Fitting a nanobody to a PepSY domain helix

How does a binder grip a surface with so little to hold? The site on this PepSY domain-containing protein from Alphaproteobacteria is mostly a helix face of small alanines and threonines, with a lysine among them and a glutamate at either end. A neighbouring loop adds a glutamine, a threonine and a leucine. A binder must cover the modest nonpolar area while accommodating the charges around it.

The target sequence: MRTLFAAAVVAALTLTAAPQAFASGVTLTPETEAAIRTKLTAEGYDVSKIKTEDGLYEAYVRTKDGKKQELFLDQTLTVVRTKTQN

The starting binder, a nanobody (VHH): EVQLVESGGGLVQPGGSLRLSCTASGMISRIILMGWYRQAPGNQRELAATILGGGTTLYADSVKGRFTISRDKNTVYLQMNSLKPEDTAVYYCHLIARDRSGKPGDYWGQGTQVTVSS

Modelled complex:
Amino acid sequence: MRTLFAAAVVAALTLTAAPQAFASGVTLTPETEAAIRTKLTAEGYDVSKIKTEDGLYEAYVRTKDGKKQELFLDQTLTVVRTKTQN
Amino acid sequence: EVQLVESGGGLVQPGGSLRLSCTASGMISRIILMGWYRQAPGNQRELAATILGGGTTLYADSVKGRFTISRDKNTVYLQMNSLKPEDTAVYYCHLIARDRSGKPGDYWGQGTQVTVSS
């Protein structure tokens, strides 16, 4: 008797990593996250979180004085805006 | 102690080329990035180019297509082609690295003058 091999085509869901920024801007990768974290730590910040926002990197930091800040970095890892949390 | 030794600056005519180099020495356990910042009179210091430890390159928009950054171990190079008067600046080697104990550090060279003038 003929056996039908039903090849179960497992559709490989290639999870394309969702853009970690808006379509025009920066992409957060393990390499860029490590670079930002190490840079800011060397500058004296205590870095808690790094994400993307509005085409920029956004780092949540605490200054040596204990102030909470959000630092926004462009694609060149340059701080272009600072927001102080009160 | 980590030290940066820069070379390659000078005076060139518009359209000319220069190649900058910078060697990092000392007790470095991991290079996170190396690159070049520049500062023209009256301006803030700005990134020109950087290369991350994994080889990713970052360029300012003003130099894309004209400048090329590369790295060989602890030496970073900046090939500057099609130079313009607005590229005139002091160029500073920049290093983010962890030292032997794993402590992050931010290091700068003394700077080298690049002048583009007819």

Residues are numbered sequentially along each chain, not by an antibody scheme. Every structure and binding effect here is a model's prediction, and none is an experimental finding. Each design is compared with the baseline, the best binder so far, and replacements are always in the binder.

The binder's G53, in the CDR2 loop, only grazes the target's E31. If you try G53D, what do you anticipate for binding?

Result: a predicted decline. The model cannot place this variant on the target with confidence. An acid near E31 might be unwelcome in this particular binder, but so light a contact does not establish the cause.

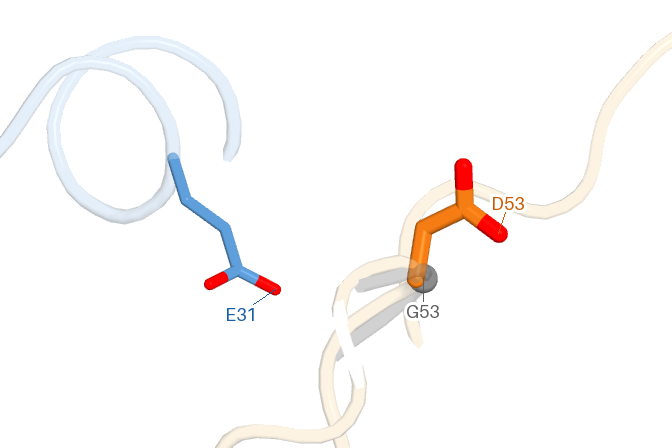
G53D beside target E31, overlaid on the baseline pose, with the old side chain gray, the new one orange and target residues blue. Throughout, dashed lines are the polar contacts of just the one model drawn; the text counts only contacts that most of the models share.

In CDR2, the binder's L52 rests against the target's E31 and A35, and its Y59 brushes target T76. Its R98, in CDR3, skims target T38. Is the combination of L52P, Y59D and R98N harmful or helpful?

Result: very harmful, the model predicts, and no dependable pose emerges. Proline could remove leucine's nonpolar cover and distort the loop, although any of the three replacements may contribute.

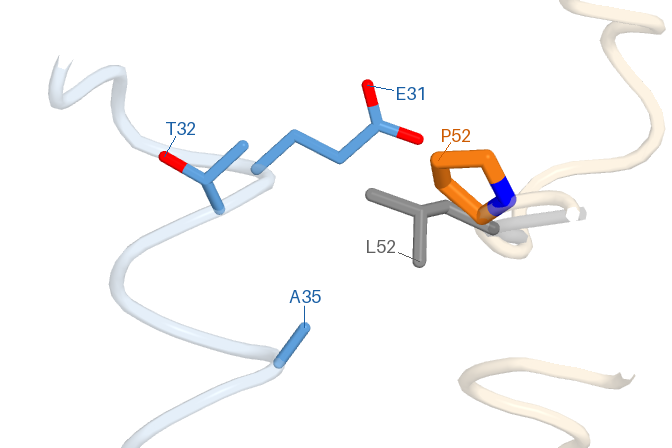
L52P overlaid on the baseline pose, with target E31, T32 and A35.

The binder's T56, in CDR2, hydrogen-bonds to the target's E31. Does T56S raise, lower or preserve binding?

Result: it lowers predicted binding, and the binder's position becomes uncertain. Serine keeps the hydroxyl, so the missing methyl group may matter, perhaps by holding that hydroxyl in the right orientation.

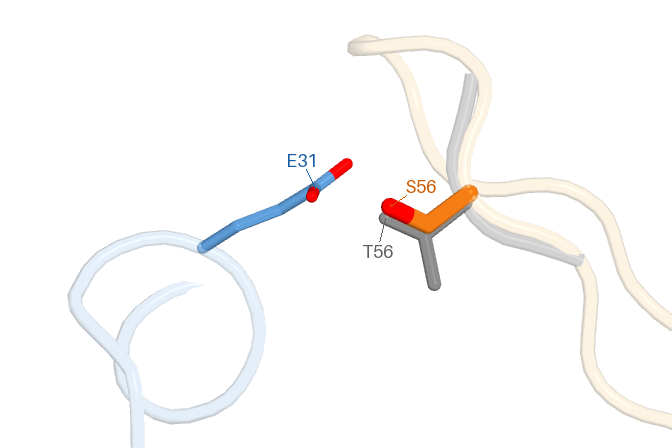
T56S overlaid on the baseline pose, with target E31.

Return to the binder's Y59 and its light touch on target T76. Would a Y59S variant outcompete the baseline?

Result: plausibly not, since the two are evenly matched in the prediction. Serine grazes T76 just as tyrosine does, suggesting that the aromatic ring contributes little. The baseline keeps Y59.

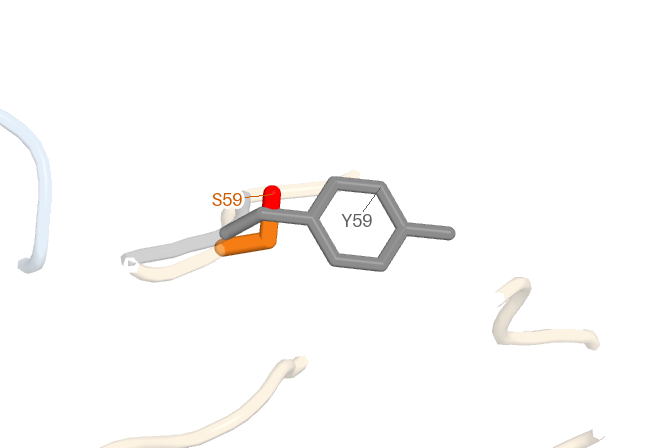
Y59S, with no target residue near enough to be drawn.

The binder's G54, in CDR2, hydrogen-bonds through its backbone to target E31. In CDR3, R98 skims target T38 and P104 lies against target T41 and A42. True or false: G54H, R98Q and P104N together would boost affinity.

Result: false; predicted affinity falls sharply, with no reliable arrangement of the complex. Glycine and proline both have unusual backbone preferences, so two loops may be disturbed at once. The design cannot apportion the blame.

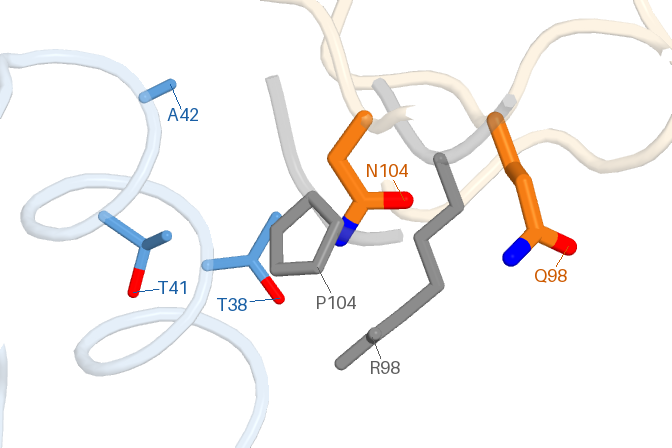
P104N and R98Q, with target T38, T41 and A42.

Now take the binder's P104 alone, with its ring against target T41 and A42. What would you expect from P104V?

Result: a large predicted decline, and the model no longer settles on a pose. Valine is nonpolar and similar in size, so those properties seem insufficient. Proline's ring probably both fits the shallow surface and holds CDR3 in shape.

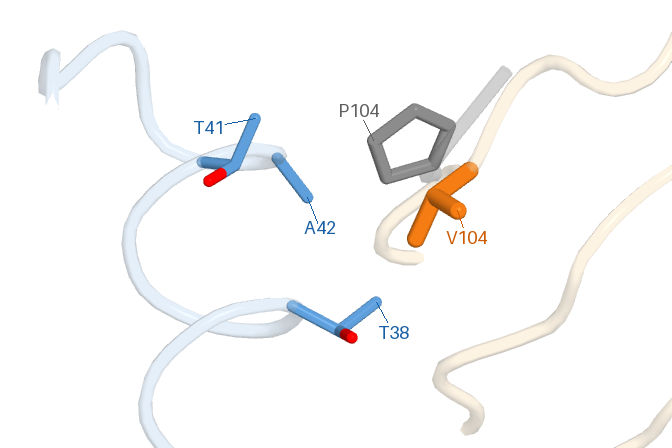
P104V overlaid on the baseline pose, with target T38, T41 and A42.

The binder's G54 makes its backbone bond to target E31. In CDR3, I96 presses against target T38 and K39, while G105 just reaches target A42. Do G54D, I96V and G105K together harm or help?

Result: they apparently harm predicted binding, leaving the docking uncertain. Valine offers less nonpolar surface than isoleucine, and both glycines acquire charged side chains. Any of these could be responsible.

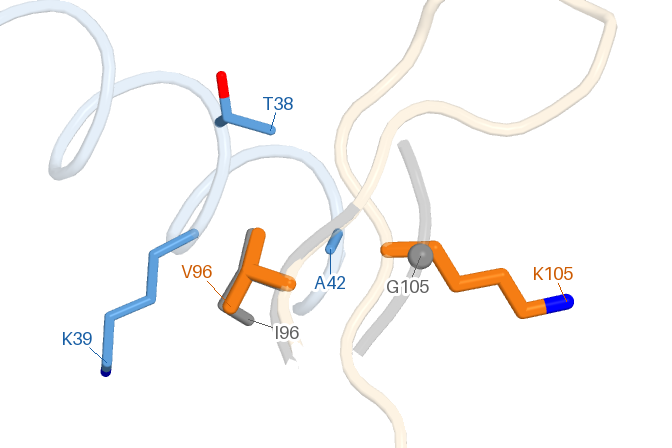
I96V and G105K overlaid on the baseline pose, with target T38, K39 and A42.

The binder's L33, in CDR1, makes only glancing contact with the target's A35 and L77. Does L33I raise binding, lower it or leave it alone?

Result: modelled binding drops, and no convincing pose is found. The contacts do little to explain this. Isoleucine branches closer to the backbone than leucine, which may crowd its neighbours.

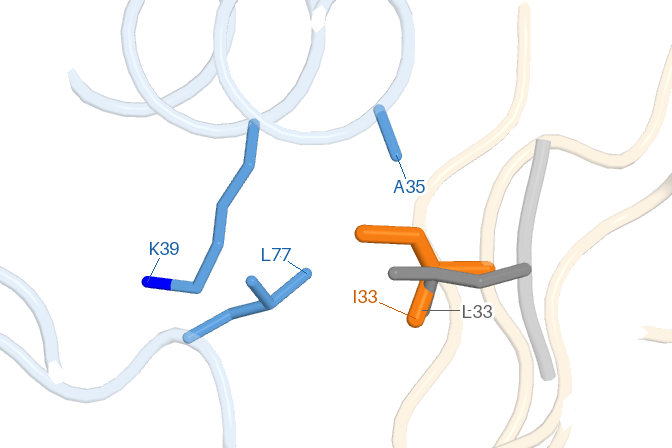
L33I, with target A35, K39 and L77.

Consider G54D, at the backbone bond to target E31, together with S101G and K103E, at CDR3 positions that have no lasting target contact. Would this variant outcompete the baseline?

Result: no, it is predicted to lose, and its placement is unclear. G54D is the natural suspect because it alone alters a contact residue, but the other two could change the shape or charge of CDR3.

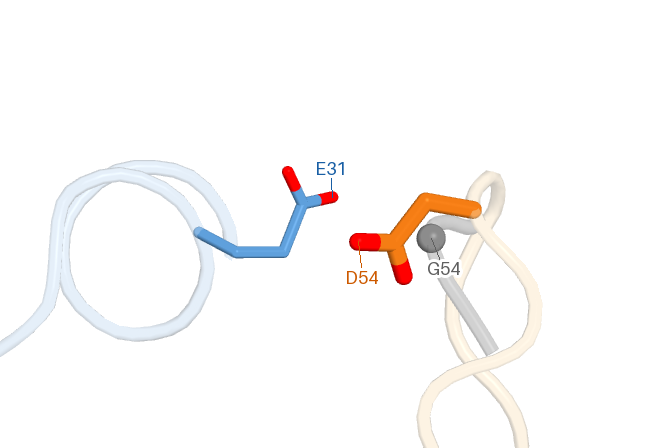
G54D, with target E31.

The binder's D106, in CDR3, sits close to the target's E43, one negative charge near another. True or false: D106E would boost affinity.

Result: true; predicted affinity rises substantially. The like charges remain close, but E106 now nestles against E43, and the binder's P104 gains contact with target T38. The extra methylene may let the side chain lie along the target and the loop seat better. D106E enters the baseline.

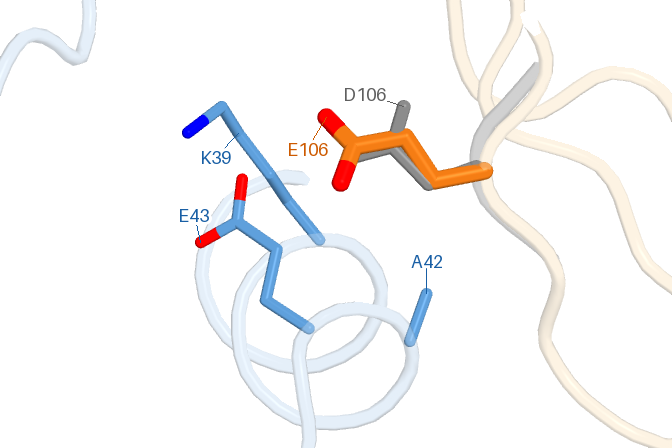
D106E, with target K39, A42 and E43.

In this baseline, the binder's L52 covers target E31, T32 and A35, the backbone of Y59 hydrogen-bonds to target Q75, and P104 spans target T38, T41 and A42. What do you anticipate from L52R, Y59G and P104I?

Result: a steep predicted decline, without a trustworthy pose. Losing the proline fits the earlier P104V outcome, though a charged arginine over a partly nonpolar patch, or a more flexible backbone at 59, could also be costly.

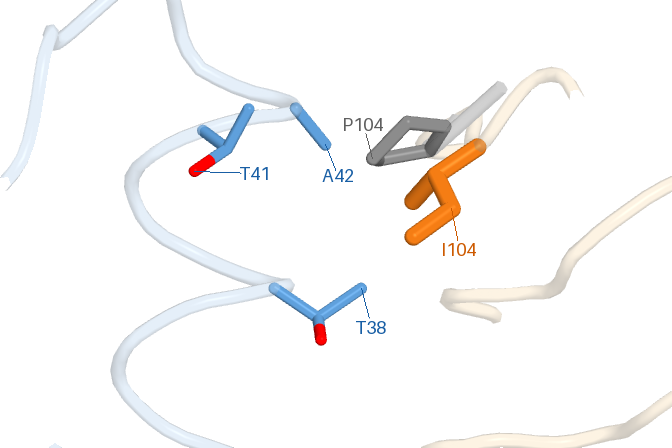
P104I overlaid on the baseline pose, with target T38, T41 and A42.

The binder's G54 meets target E31 through a backbone hydrogen bond. Is G54N, on its own, harmful or helpful?

Result: very harmful, by prediction. N54 keeps the backbone bond and adds contact with E31, yet the binder loses the hydrogen bonds from T56 to target E31 and from Y59 to target Q75. A side chain here seems to shift CDR2, which would also fit the designs containing histidine or aspartate at 54.

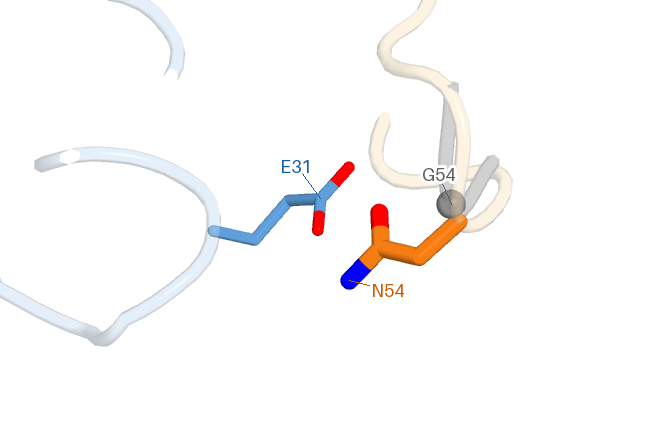
G54N, with target E31.

The binder's R98 still only skims target T38. Does R98K raise, lower or preserve binding?

Result: it preserves predicted binding. K98 sits more snugly against T38 and keeps the positive charge, but the closer contact brings no evident gain. The baseline keeps R98.

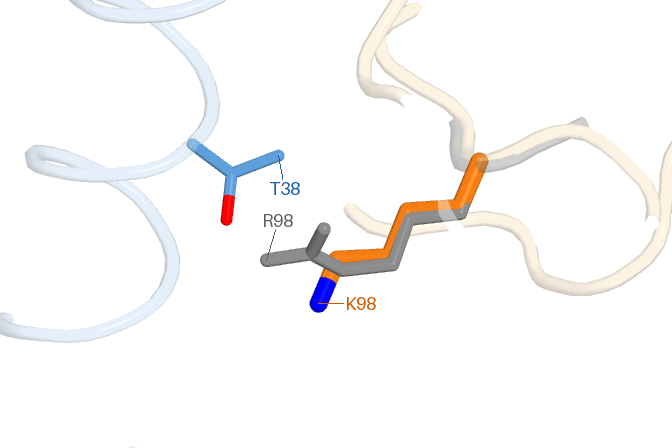
R98K, with target T38.

The binder's P104 lies across target T38, T41 and A42. Would P104M, with its longer, flexible side chain, outcompete the baseline?

Result: no, it is expected to lose by a wide margin, and the model finds no firm placement. Methionine, like valine, cannot stand in for proline, which strengthens the inference that the compact, rigid ring matters.

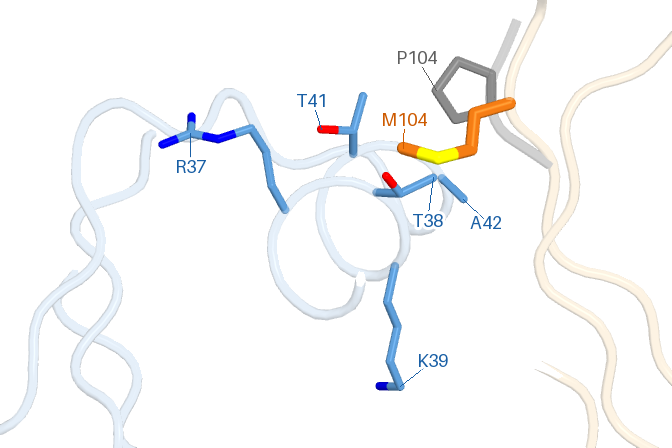
P104M overlaid on the baseline pose, with target R37, T38, K39, T41 and A42.

In CDR3, the binder's H94 brushes target K39, R98 skims target T38, and E106 leans on target E43. True or false: H94D, R98D and E106H would boost affinity.

Result: false; computed affinity goes far down. D94 has no stable target contact, D98 grazes T38, and H106 only brushes A42 and E43. Losing the close fit at 106 may outweigh any relief from repulsion, but the two new aspartates could also be at fault.

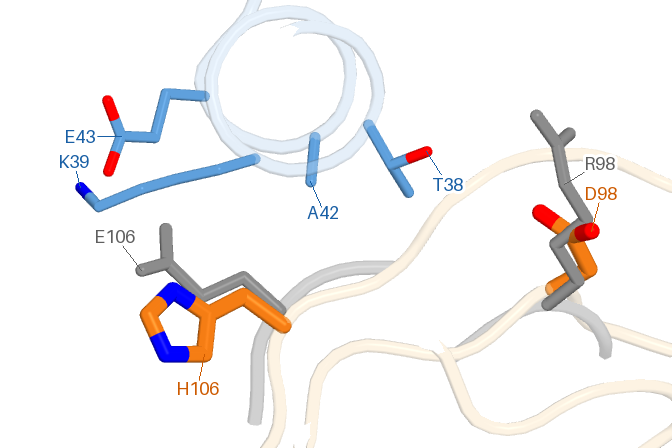
E106H and R98D, with target T38, K39, A42 and E43.

The binder's G53 grazes target E31, Y59 bonds through its backbone to target Q75, and R98 skims target T38. What do you anticipate from G53D, Y59S and R98K together?

Result: a predicted improvement. D53 still only grazes E31, S59 keeps the bond to Q75, and K98 settles against T38. The binder's T56 also gains a backbone hydrogen bond to E31, so CDR2 may sit better. Singly, G53D is unfavourable and the other two are neutral, though G53D and Y59S are tested alone only without D106E. Context evidently matters, and no one replacement earns the credit. All three enter the baseline.

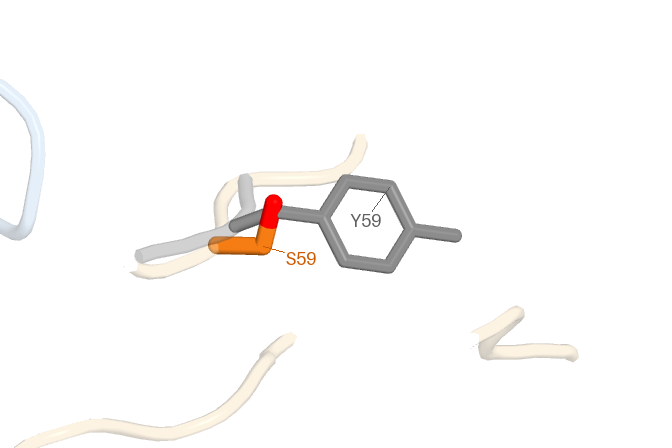
Y59S, with the old binder overlaid on the new pose and no target residue close enough to be drawn.

The binder's I32, in CDR1, rests on target A35 and T38. Its G55, in CDR2, makes a backbone hydrogen bond to target E31, and its I96 presses on target T38 and K39. Are I32V, G55Q and I96Y jointly harmful or helpful?

Result: strongly harmful in the prediction, with the pose left unresolved. Valine might leave a gap, tyrosine might crowd the helix, and glutamine might strain the CDR2 turn. Their effects cannot be separated.

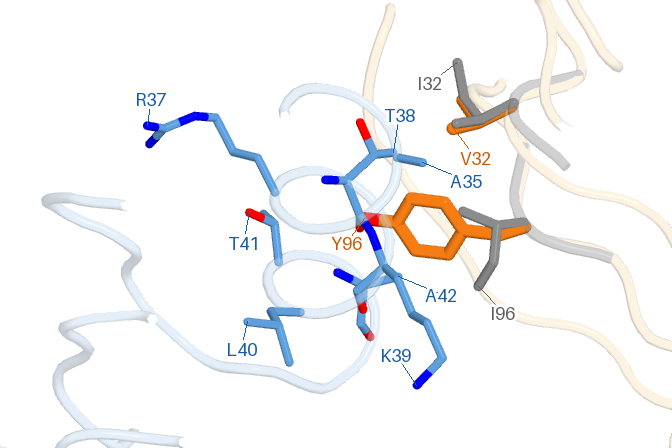
I96Y and I32V overlaid on the baseline pose, with target A35 and R37 through A42.

The binder's S29, in CDR1, has no persistent contact with the target. Does S29F raise, lower or preserve binding?

Result: it raises predicted binding. F29 makes no persistent target contact either, so the interface does not explain the gain. The ring could be steadying CDR1 from within the binder, but that is conjecture. S29F enters the baseline.

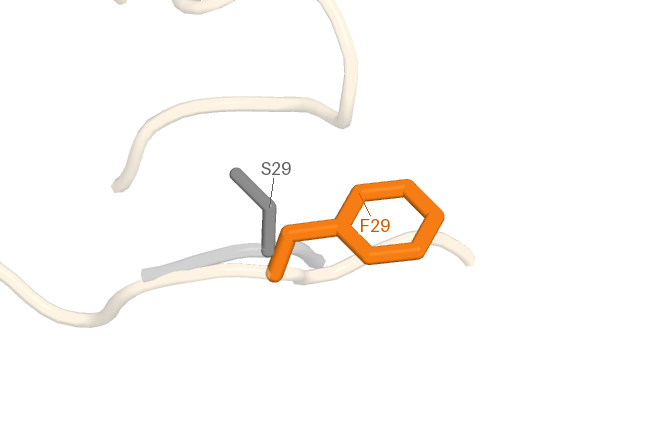
S29F, with no target residue within drawing range.

The binder's G55 hydrogen-bonds to target E31 through its backbone. Would G55L outcompete the baseline?

Result: no, it is predicted to lose heavily, and the model cannot dock it convincingly. The turn probably needs a backbone shape that glycine adopts easily, a reading also consistent with the design containing G55Q.

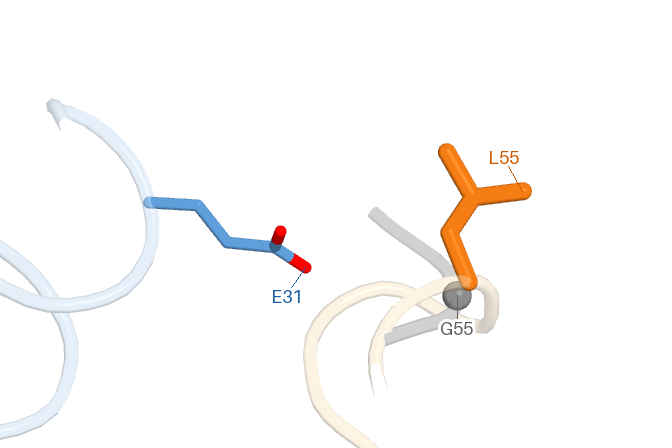
G55L overlaid on the baseline pose, with target E31.

The best design overall carries S29F, G53D, Y59S, R98K and D106E. Its predicted binding is far better than that of the starting nanobody, and its interface is modelled with confidence.

Its sequence: EVQLVESGGGLVQPGGSLRLSCTASGMIFRIILMGWYRQAPGNQRELAATILDGGTTLSADSVKGRFTISRDKNTVYLQMNSLKPEDTAVYYCHLIAKDRSGKPGEYWGQGTQVTVSS

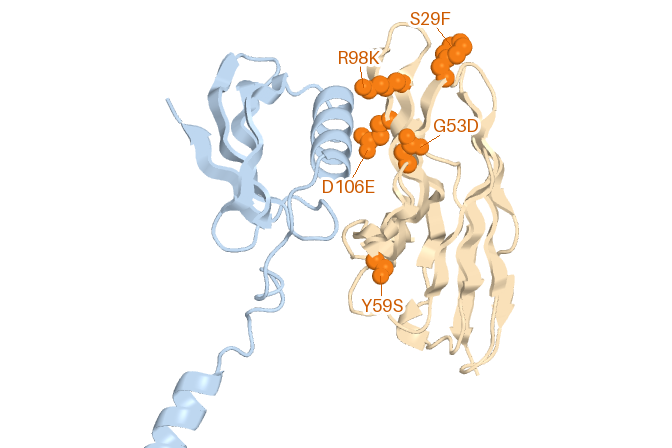
The final complex, with the target pale blue, the binder pale orange and the side chains that differ from the start as orange spheres.

So what does this target want? At the target's E31, the predictions favor a CDR2 turn that supplies hydrogen bonds from binder G54, G55 and T56. Keep both glycines, and keep threonine over serine.

Along the helix, they favor close nonpolar cover: binder L52 over target E31, T32 and A35, I32 over A35 and T38, I96 over T38 and K39, and P104 over T38, T41 and A42. The case for proline is the strongest, since the other three are replaced only in combinations. At the target's loop, binder L47 and L58 cover T76 and L77, although neither is varied, and position 59 reaches Q75 through its backbone with either tyrosine or serine.

At binder 106, the predictions favor glutamate over aspartate, despite the like charge on target E43. They accept arginine or lysine at 98, prefer phenylalanine to serine at 29, and support aspartate at 53 only alongside the other replacements. What they discourage is adding side chains at 54 or 55, giving up the proline at 104, and assuming that a swap as mild as L33I comes free.